# Swapping side chains in an antibody against a DUF1311 protein

The target is a DUF1311 domain-containing protein from *Parasedimentitalea marina*.

Target sequence, possibly one domain of the protein: MQADSIDDRRQCIGMSANACMEASPEGFTTIGMMQCIDSEREYWDGQLNQTYKLLKDAYKPQDAELDKMESSAPRMGPALRDMQRSWIAYRDATCDFEQSQWGGGSGGGPAVLSCLLRLTAFQSIFLLQTWSGE

Starting antibody Fv: VH: QVQLVQSGAELKKPGASVKLSCKASGYTSTYGSVSWVKQATGQGLEWIGEIWPHNGRTYYNEKFKGRATLTADKSTSTAYMELRSLRSEDSAVYFCARLDIKSASEIWGTGTTVTVSS VL: DIQMTQSPSSLSASVGDRVTITCKASDHVDIYLAWYQQKPGQAPRLLISGASYLLTGVPSRFSGSGTGKDYTLTISSLQPEDFATYYCQQGFRSPYTFGGGTKVEIK

Modelled complex:
């Protein structure tokens, strides 16, 4: 049975947003695009948060075992948290940068949400691959 | 269902400042912009600027840049406009309008009257 | 800044008349054109976005058309509740400027 590749998962990014926008003429207005893109971003954000919780819960007993052994090995829970906090800062800065490229034009709203969708989906796929060992 | 509640009428002297508020009830998304629009008595609509609450980014009509400051408080879903160095021609109704992403609609407040007596 | 020139500035019409209001942009605004209705003492009400997309709850007698720089709002059969001031606004490039308005009055 073939496992999903990183490319296969990445090919799904934007698919529901595009279907939403194509479902009516209103989907191609600025606010309609933003609604559709944000809906898929919310889906990926939900998936990200679920996978983050799985990783955190899995690392908690492993770190507790290291504590019992008085090991100097790095703890996985804190490393996960620090990585995710850094990713949030990176995501926000990157998407603010992409919005700035529109100079206040009407494309800026869809652009920032598209950036957030893409980066959130990439991070969700990364955490899922980490959890599954891929 | 989302409503924008604007702060009450203001009476000011020339040279003073005013800070107006615009609170969204029942809506918490920070990814919709908030715009501010001026309408002097018997006059047309004039776009002042907008703020994107998620990152605080602002865009201004050059006519108001340097006197108007837009801010937002994400935790209270409230946007603010401060207008400094008030003049008699600043007497107007000031509206806020918000992009409500969830409903794909534009929601307007009822306006705040600012009177600058010279 | 993109200047929006709206004409006529006012008009008088009878119930049942076809009314046409035009809006010309000083630069290309593509489909990023909105039409608002405002009655005295009220906030503006968005009627049309994207040049031609009628908002939910807006009567079908309203229609918008145009692209590039030239846009039109049409009321196919004027009703008593349509006596108001109408504004166009471009949403292509900040500042998002309004037209000067068209007051529609009963003849």
């Amino acid at each position: 049975m073939q496992a999903d590749s990183i490319d296969d998962r990445r090919q799904c990014i934007g698919m529901s947003a595009n279907a939403c926008m194509e479902a009516s003429p209103e989907g191609f207005t600025t606010i309609g695009m933003m609604q559709c893109i944000d809906s898929e971003r919310e889906y990926w954000d939900g998936q990200l948060n679920q996978t983050y919780k799985l990783l955190k819960d899995a690392y908690k007993p492993q770190d507790a075992e290291l504590d019992k052994m008085e090991s100097s090995a790095p703890r996985m829970g804190p490393a996960l948290r620090d990585m995710q906090r850094s990713w949030i800062a990176y995501r926000d800065a990157t998407c603010d940068f992409e919005q700035s490229q529109w100079g206040g034009g009407s494309g800026g709203g869809p652009a920032v949400l598209s950036c957030l969708l893409r980066l959130t989906a990439f991070q969700s796929i990364f955490l899922l691959q980490t959890w599954s060992g891929e | 269902q989302v409503q924008l509640v604007q702060s009450g009428a203001e009476l000011k002297k020339p040279g003073a400042s005013v800070k107006l508020s615009c609170k969204a009830s029942g809506y918490t998304s920070t990814y919709g912009s908030v715009s501010w629009v001026k309408q002097a008595t018997g006059q047309g609509l004039e776009w002042i600027g907008e703020i994107w609450p998620h990152n605080g980014r602002t865009y201004y009509n050059e006519k108001f840049k340097g006197r108007a400051t837009l801010t937002a408080d994400k935790s209270t879903s409230t946007a603010y406009m401060e207008l400094r160095s008030l003049r008699s021609e600043d007497s107007a109704v000031y509206f806020c309008a918000r992009l409500d992403i969830k409903s794909a609609s534009e929601i307007w407040g009822t306006g705040t009257t600012v009177t600058v007596s010279s | 800044d993109i200047q929006m020139t709206q004409s006529p500035s006012s008009l008088s019409a009878s119930v049942g008349d076809r009314v046409t209001i035009t809006c010309k942009a000083s630069d290309h605004v593509d489909i990023y054109l909105a039409w608002y209705q405002q009655k005295p003492g009220q906030a503006p009400r968005l009627l049309i976005s994207g040049a031609s997309y009628l908002l939910t709850g807006v009567p079908s007698r309203f229609s918008g058309s145009g692209t590039g720089k030239d846009y039109t709002l049409t009321i196919s059969s004027l009703q008593p509740e349509d006596f108001a001031t109408y504004y166009c606004q471009q949403g292509f490039r900040s500042p998002y400027t309004f037209g000067g308005g068209t007051k529609v009055e009963i003849k």

All structures here are computer models, and every effect on binding is a prediction drawn from them rather than a measurement.

## CDR-H2 and CDR-H3

The first mutant has glutamate in place of H:Tyr59, in CDR-H2. (H: and L: mark the antibody's heavy and light chains, each numbered sequentially; unprefixed residues are the target's.) The starting design has no reliable placement on the target, so the tyrosine has no known partner. According to the prediction, the mutant binds worse than the start. Its placement is also uncertain, so contacts cannot tell us why.

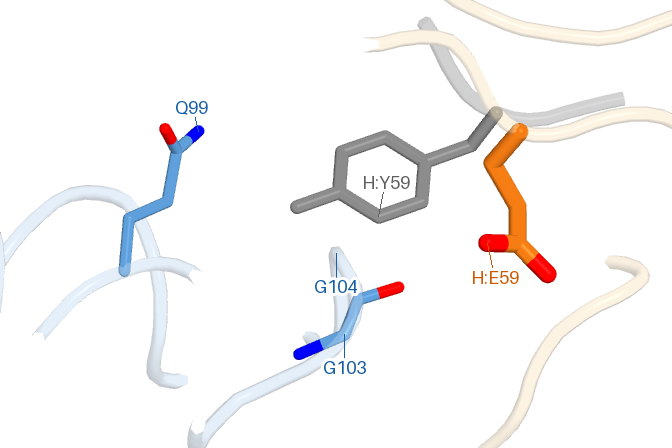
Glutamate (orange, new) in place of H:Tyr59 (gray, old), with target residues Gln99, Gly103 and Gly104 in blue. The close-ups each come from a single predicted structure, whose polar contacts are dashed; the text goes by what most predictions agree on, which may be fewer bonds.

Next comes asparagine in place of H:Ala104, a CDR-H3 residue that likewise has no assignable contacts. Applied to the starting design, this swap is predicted to disfavor binding. The polar amide leaves the docking unresolved.

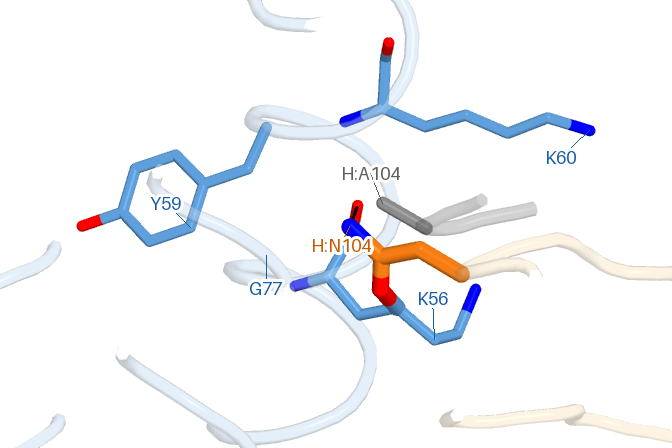
Asparagine in place of H:Ala104, with the old binder overlaid on the new pose near target Lys56, Tyr59, Lys60 and Gly77.

One position earlier, aspartate goes in place of H:Ser103, whose partners are also unknown. For binding, the computed effect is harmful. The swap adds a negative charge, but without a trustworthy complex we cannot say what that charge meets.

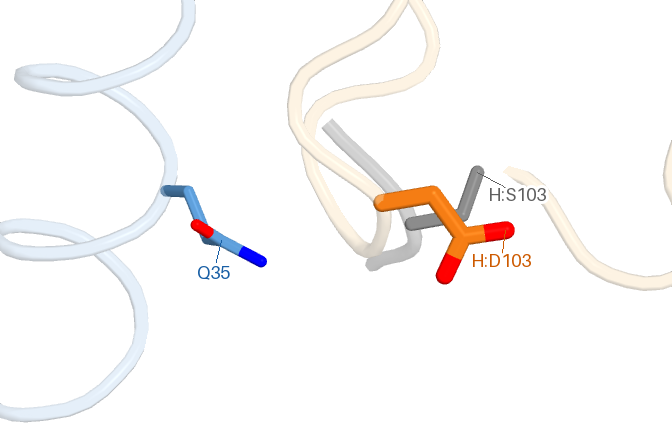
Aspartate in place of H:Ser103, with target Gln35.

Methionine in place of H:Lys102 removes a positive charge from the same unplaced loop. The model has this mutant binding worse than the start, which remains the best design so far. Again, no dependable structure emerges to explain the result.

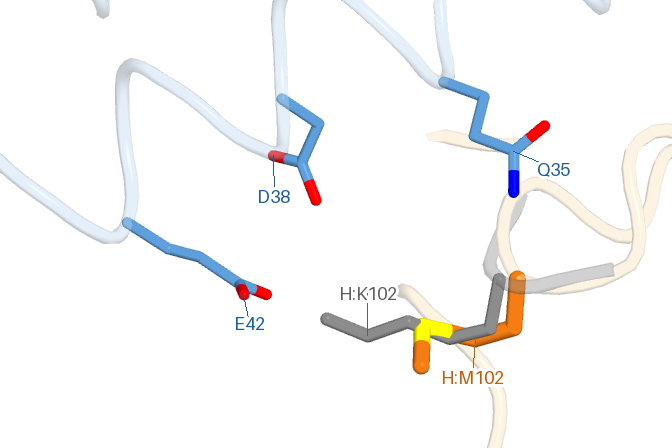
Methionine in place of H:Lys102, with target Gln35, Asp38 and Glu42.

Now valine goes in place of H:Ala104, still with no contacts to go on. This swap strongly favors predicted binding, and the mutant becomes the best design so far. The antibody now has a defined position, with the valine against Glu26 in a target loop and Ile31 and Gln35 in the adjoining helix. Valine and asparagine are similar in size, so the likely advantage is a branched, nonpolar surface that can cover Ile31.

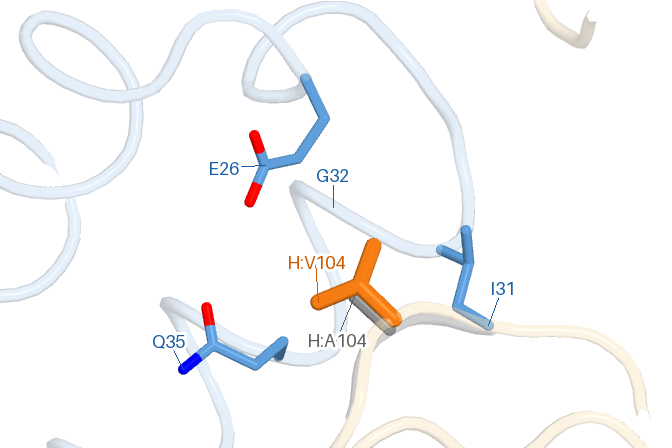
Valine in place of H:Ala104, with target Glu26, Ile31, Gly32 and Gln35.

## CDR-L1 and CDR-L3

Histidine goes in place of L:Ile31, a CDR-L1 residue that rests against Phe28. The computed effect on binding is beneficial, and the swap is carried forward alongside H:Val104. Yet the histidine has no consistent partner on the target, and H:Ile101 loses its contact with the target's Ile31. The contacts do not account for the gain.

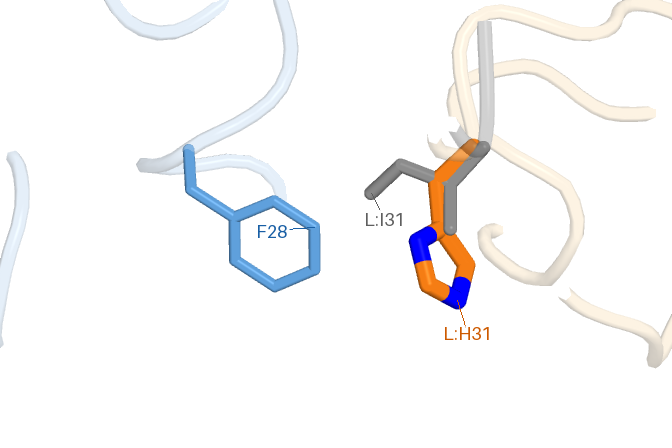
Histidine in place of L:Ile31, with target Phe28.

In CDR-L3, glutamate goes in place of L:Ser94, which lies against Gly104 in a glycine-rich target loop. This mutant is expected to bind worse than the best design so far, so serine stays. The glutamate still touches Gly104. Glycines offer no positive side chain to pair with, so the carboxylate may give up water for little return.

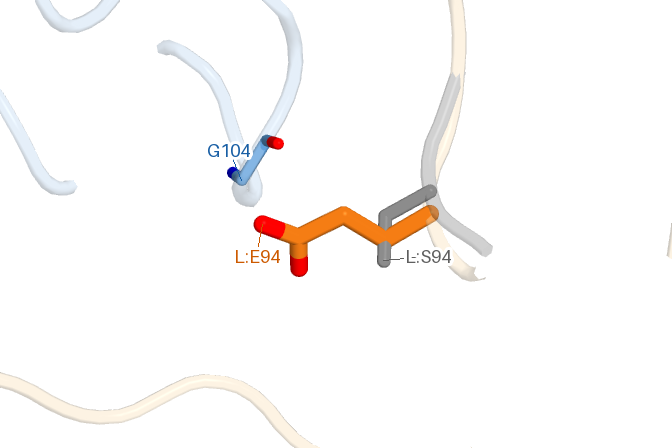
Glutamate in place of L:Ser94, with target Gly104.

## The heavy-chain face

Threonine goes in place of H:Ser105, a CDR-H3 residue that only grazes the target's Ile31. In the model, the swap is about neutral for binding and is not kept. Threonine grazes Ile31 just as lightly, while L:Tyr53 loses contact with Thr29. This position probably sits too near the edge for an extra methyl group to matter.

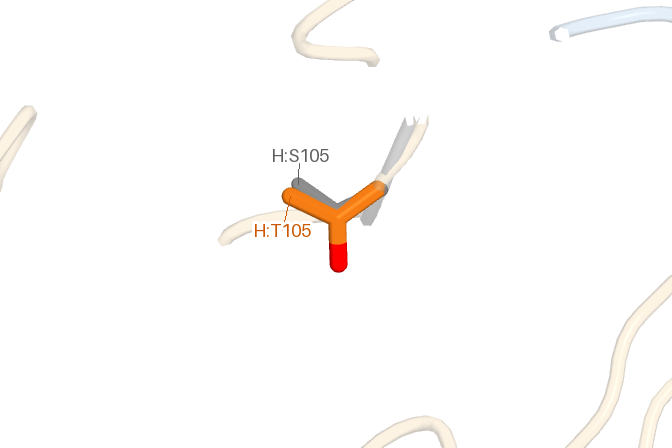
Threonine in place of H:Ser105, with no target residue near enough to draw.

Arginine in place of H:Tyr59 removes a ring that now lies against Gly104. The predicted effect on binding is severely harmful: the antibody no longer has a reliable placement. Both charges have now fared badly here, though in different backgrounds. A flat ring probably suits the exposed backbone of a glycine loop better than a flexible, charged side chain does.

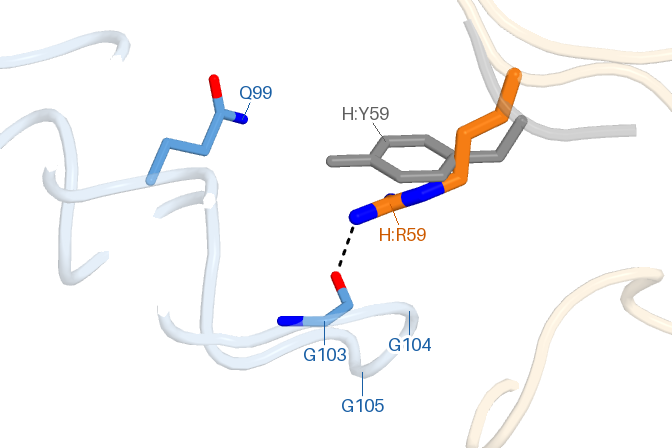
Arginine in place of H:Tyr59, with target Gln99, Gly103, Gly104 and Gly105.

Valine in place of H:Ile101 shortens a CDR-H3 side chain that leans on Met34 and Asp38. According to the prediction, this mutant binds worse than the best design so far. Valine keeps Met34 but touches Gln35 instead of Asp38. Isoleucine's extra carbon seems to supply useful reach along the helix.

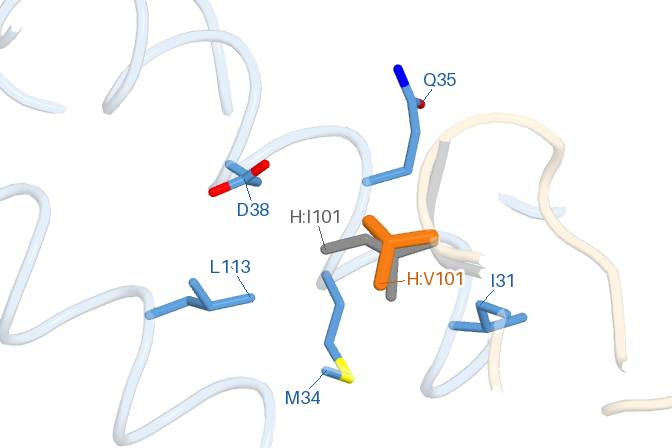
Valine in place of H:Ile101, with target Ile31, Met34, Gln35, Asp38 and Leu113.

Leucine goes in place of H:Val104, which at this stage contacts Ile31 and Gln35. The swap strongly disfavors modeled binding, so valine stays. Leucine keeps both partners and adds Glu26. H:Ile101 also comes against Gln35, and both its backbone and that of H:Lys102 hydrogen-bond to this glutamine. These additions do not explain the loss, though they may reflect a loop shifting to accommodate a different shape. More contacts need not mean a better fit.

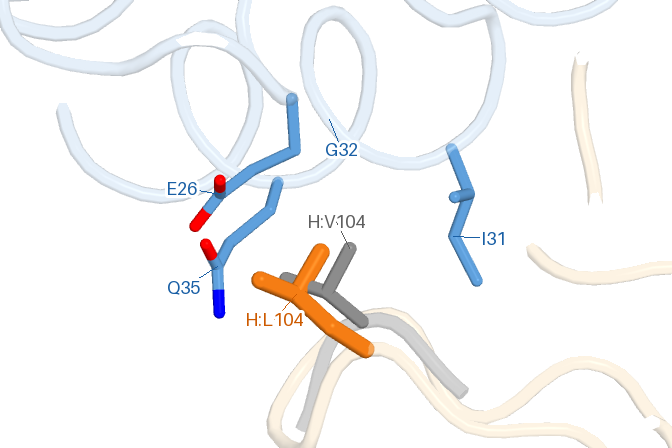
Leucine in place of H:Val104, with target Glu26, Ile31, Gly32 and Gln35.

## CDR-L3, CDR-H3 and CDR-L2

Lysine goes in place of L:Tyr96, a CDR-L3 residue that hydrogen-bonds to the backbone of Gly104. The computed effect is highly beneficial, and this mutant becomes the best design so far. The lysine lies against Gly105 without that hydrogen bond, and L:Tyr32 leaves Ser106. Elsewhere, L:Ser49 gains hydrogen bonds to the backbone and side chain of Thr30, and L:Leu55 meets Thr29. No salt bridge to the lysine appears, so the benefit may come from a slimmer side chain letting the light chain settle differently.

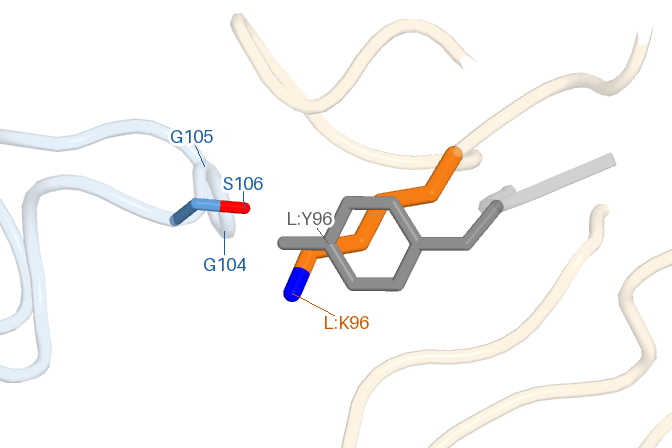
Lysine in place of L:Tyr96, with target Gly104, Gly105 and Ser106.

Tyrosine goes in place of H:Val104, which still sits on Ile31 and Gln35. The mutant is predicted to bind worse than the best design so far. The tyrosine hydrogen-bonds to the backbone of Glu26 and contacts Glu26, Gly32 and Gln35, but leaves Ile31. H:Ile101 picks up Ile31, and L:Tyr32 regains Ser106. Taken with alanine, asparagine and leucine, this suggests a site that rewards valine's particular compact shape over either bulk or hydrogen bonding.

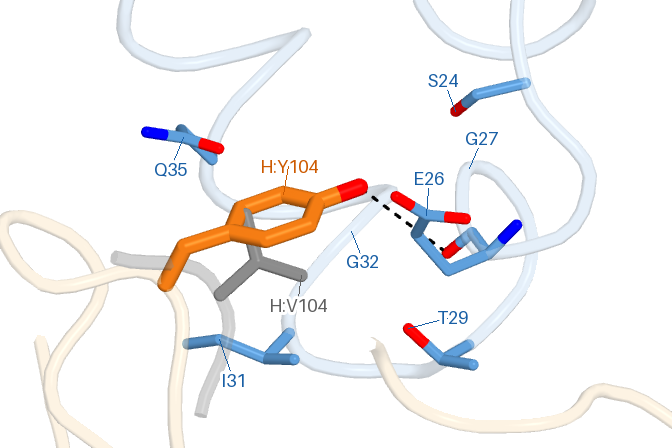
Tyrosine in place of H:Val104, with target Ser24, Glu26, Gly27, Thr29, Ile31, Gly32 and Gln35.

In CDR-L2, alanine goes in place of L:Leu54, which only brushes Pro25, Glu26 and Thr29. The swap is roughly neutral for predicted binding, and leucine is retained. Alanine brushes the same residues, suggesting that the rest of the leucine side chain does little at the interface.

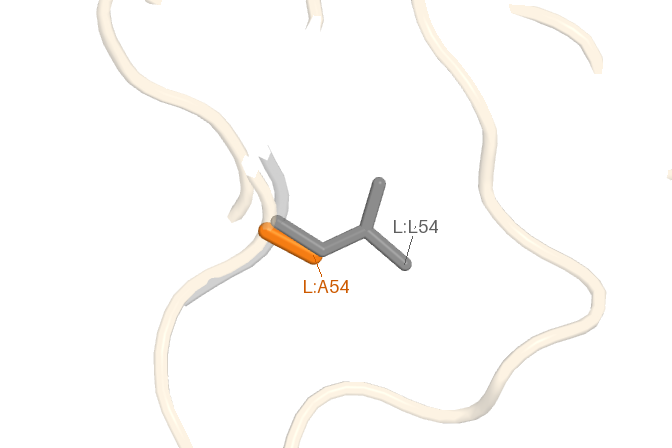
Alanine in place of L:Leu54, with no target residue within drawing range.

Alanine in place of H:Leu99 trims a CDR-H3 residue that contacts Ile31 and Met34. The computed effect on binding is inconsequential, and the swap is not adopted. Alanine keeps only Ile31. H:Trp52 loses Met34, H:Ile101 loses Asp38, and the salt bridge from H:Lys102 to Asp38 disappears. Meanwhile H:Ile101 gains Gln35 and H:Val104 gains Glu26, so the loop may compensate by repacking.

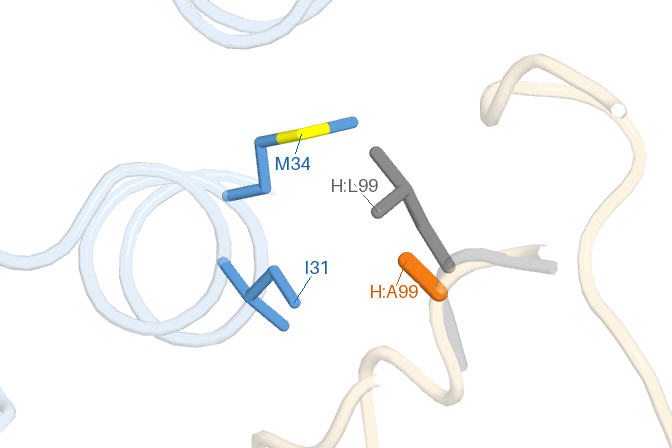
Alanine in place of H:Leu99, with target Ile31 and Met34.

Lysine goes in place of L:Phe92, a CDR-L3 residue in marginal contact with Trp102 and Gly105. The model has this mutant binding about as well as the best design so far, and phenylalanine stays. Lysine is equally marginal. L:Tyr32 gains Trp102, while L:Ser49 loses Thr29 and its hydrogen bond to the Thr30 side chain. A position this peripheral can probably leave a charge in water.

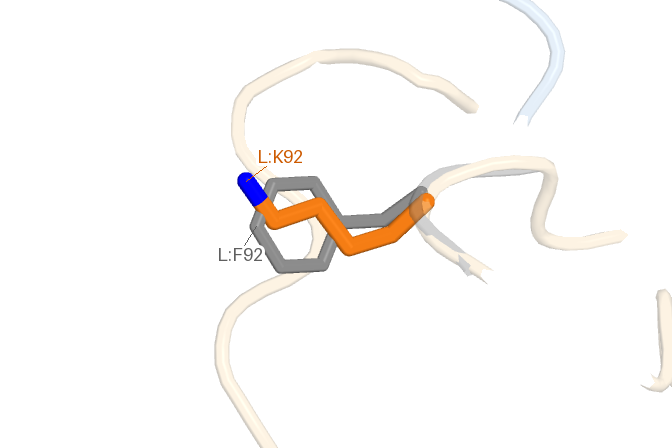
Lysine in place of L:Phe92, with no target residue close enough to show.

## The whole interface

The best design overall carries valine in place of H:Ala104, histidine in place of L:Ile31 and lysine in place of L:Tyr96. It is predicted to bind far better than the start, with a confidently modeled interface.

Final sequence: VH: QVQLVQSGAELKKPGASVKLSCKASGYTSTYGSVSWVKQATGQGLEWIGEIWPHNGRTYYNEKFKGRATLTADKSTSTAYMELRSLRSEDSAVYFCARLDIKSVSEIWGTGTTVTVSS VL: DIQMTQSPSSLSASVGDRVTITCKASDHVDHYLAWYQQKPGQAPRLLISGASYLLTGVPSRFSGSGTGKDYTLTISSLQPEDFATYYCQQGFRSPKTFGGGTKVEIK

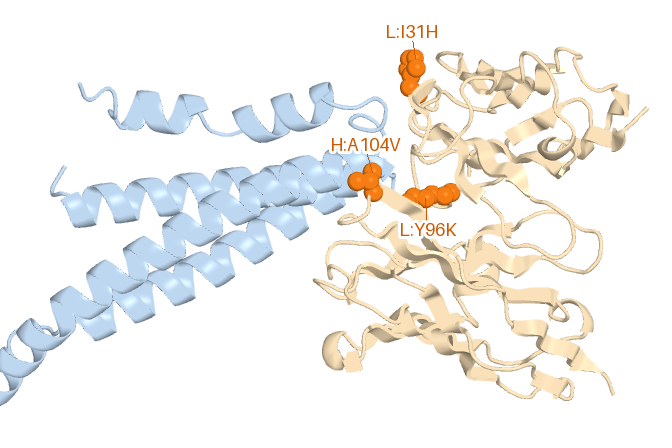
The final complex, with the target pale blue, the antibody pale orange and the side chains that differ from the start as orange spheres.

On the target helix bearing Ile31, Met34 and Gln35, the predictions favor closely fitted nonpolar side chains: valine at H:104 and isoleucine at H:101, while H:99 accepts leucine or alanine. Farther along, Asp38 and Glu42 form salt bridges with H:Lys102, supporting a positive charge there, although its only swap came before the antibody had a defined position.

At the glycine-rich stretch, the predictions favor an aromatic ring at H:59, a small neutral residue at L:94 and lysine over tyrosine at L:96. The backbones of L:Ser94 and L:Gly91 hydrogen-bond to those of Gly103 and Ser106. At L:31, histidine is preferred to isoleucine for reasons that remain unclear.

Other modeled contacts were never tested by a direct swap. H:Asn55 and H:Arg57 hydrogen-bond to Asp96 and Gln99, H:Trp52 covers Met34 and Gly109, and H:Tyr31 meets Leu113 and Leu116. L:Ser49, L:Tyr53, L:Leu55 and L:Thr56 line the target segment from Glu26 to Thr30.

The predictions argue against charge at H:59, acidic residues at H:103 or L:94, shortening H:101, and exchanging the valine at H:104 for something larger or more polar. The swaps tried at the peripheral positions H:105, L:54 and L:92 make little predicted difference.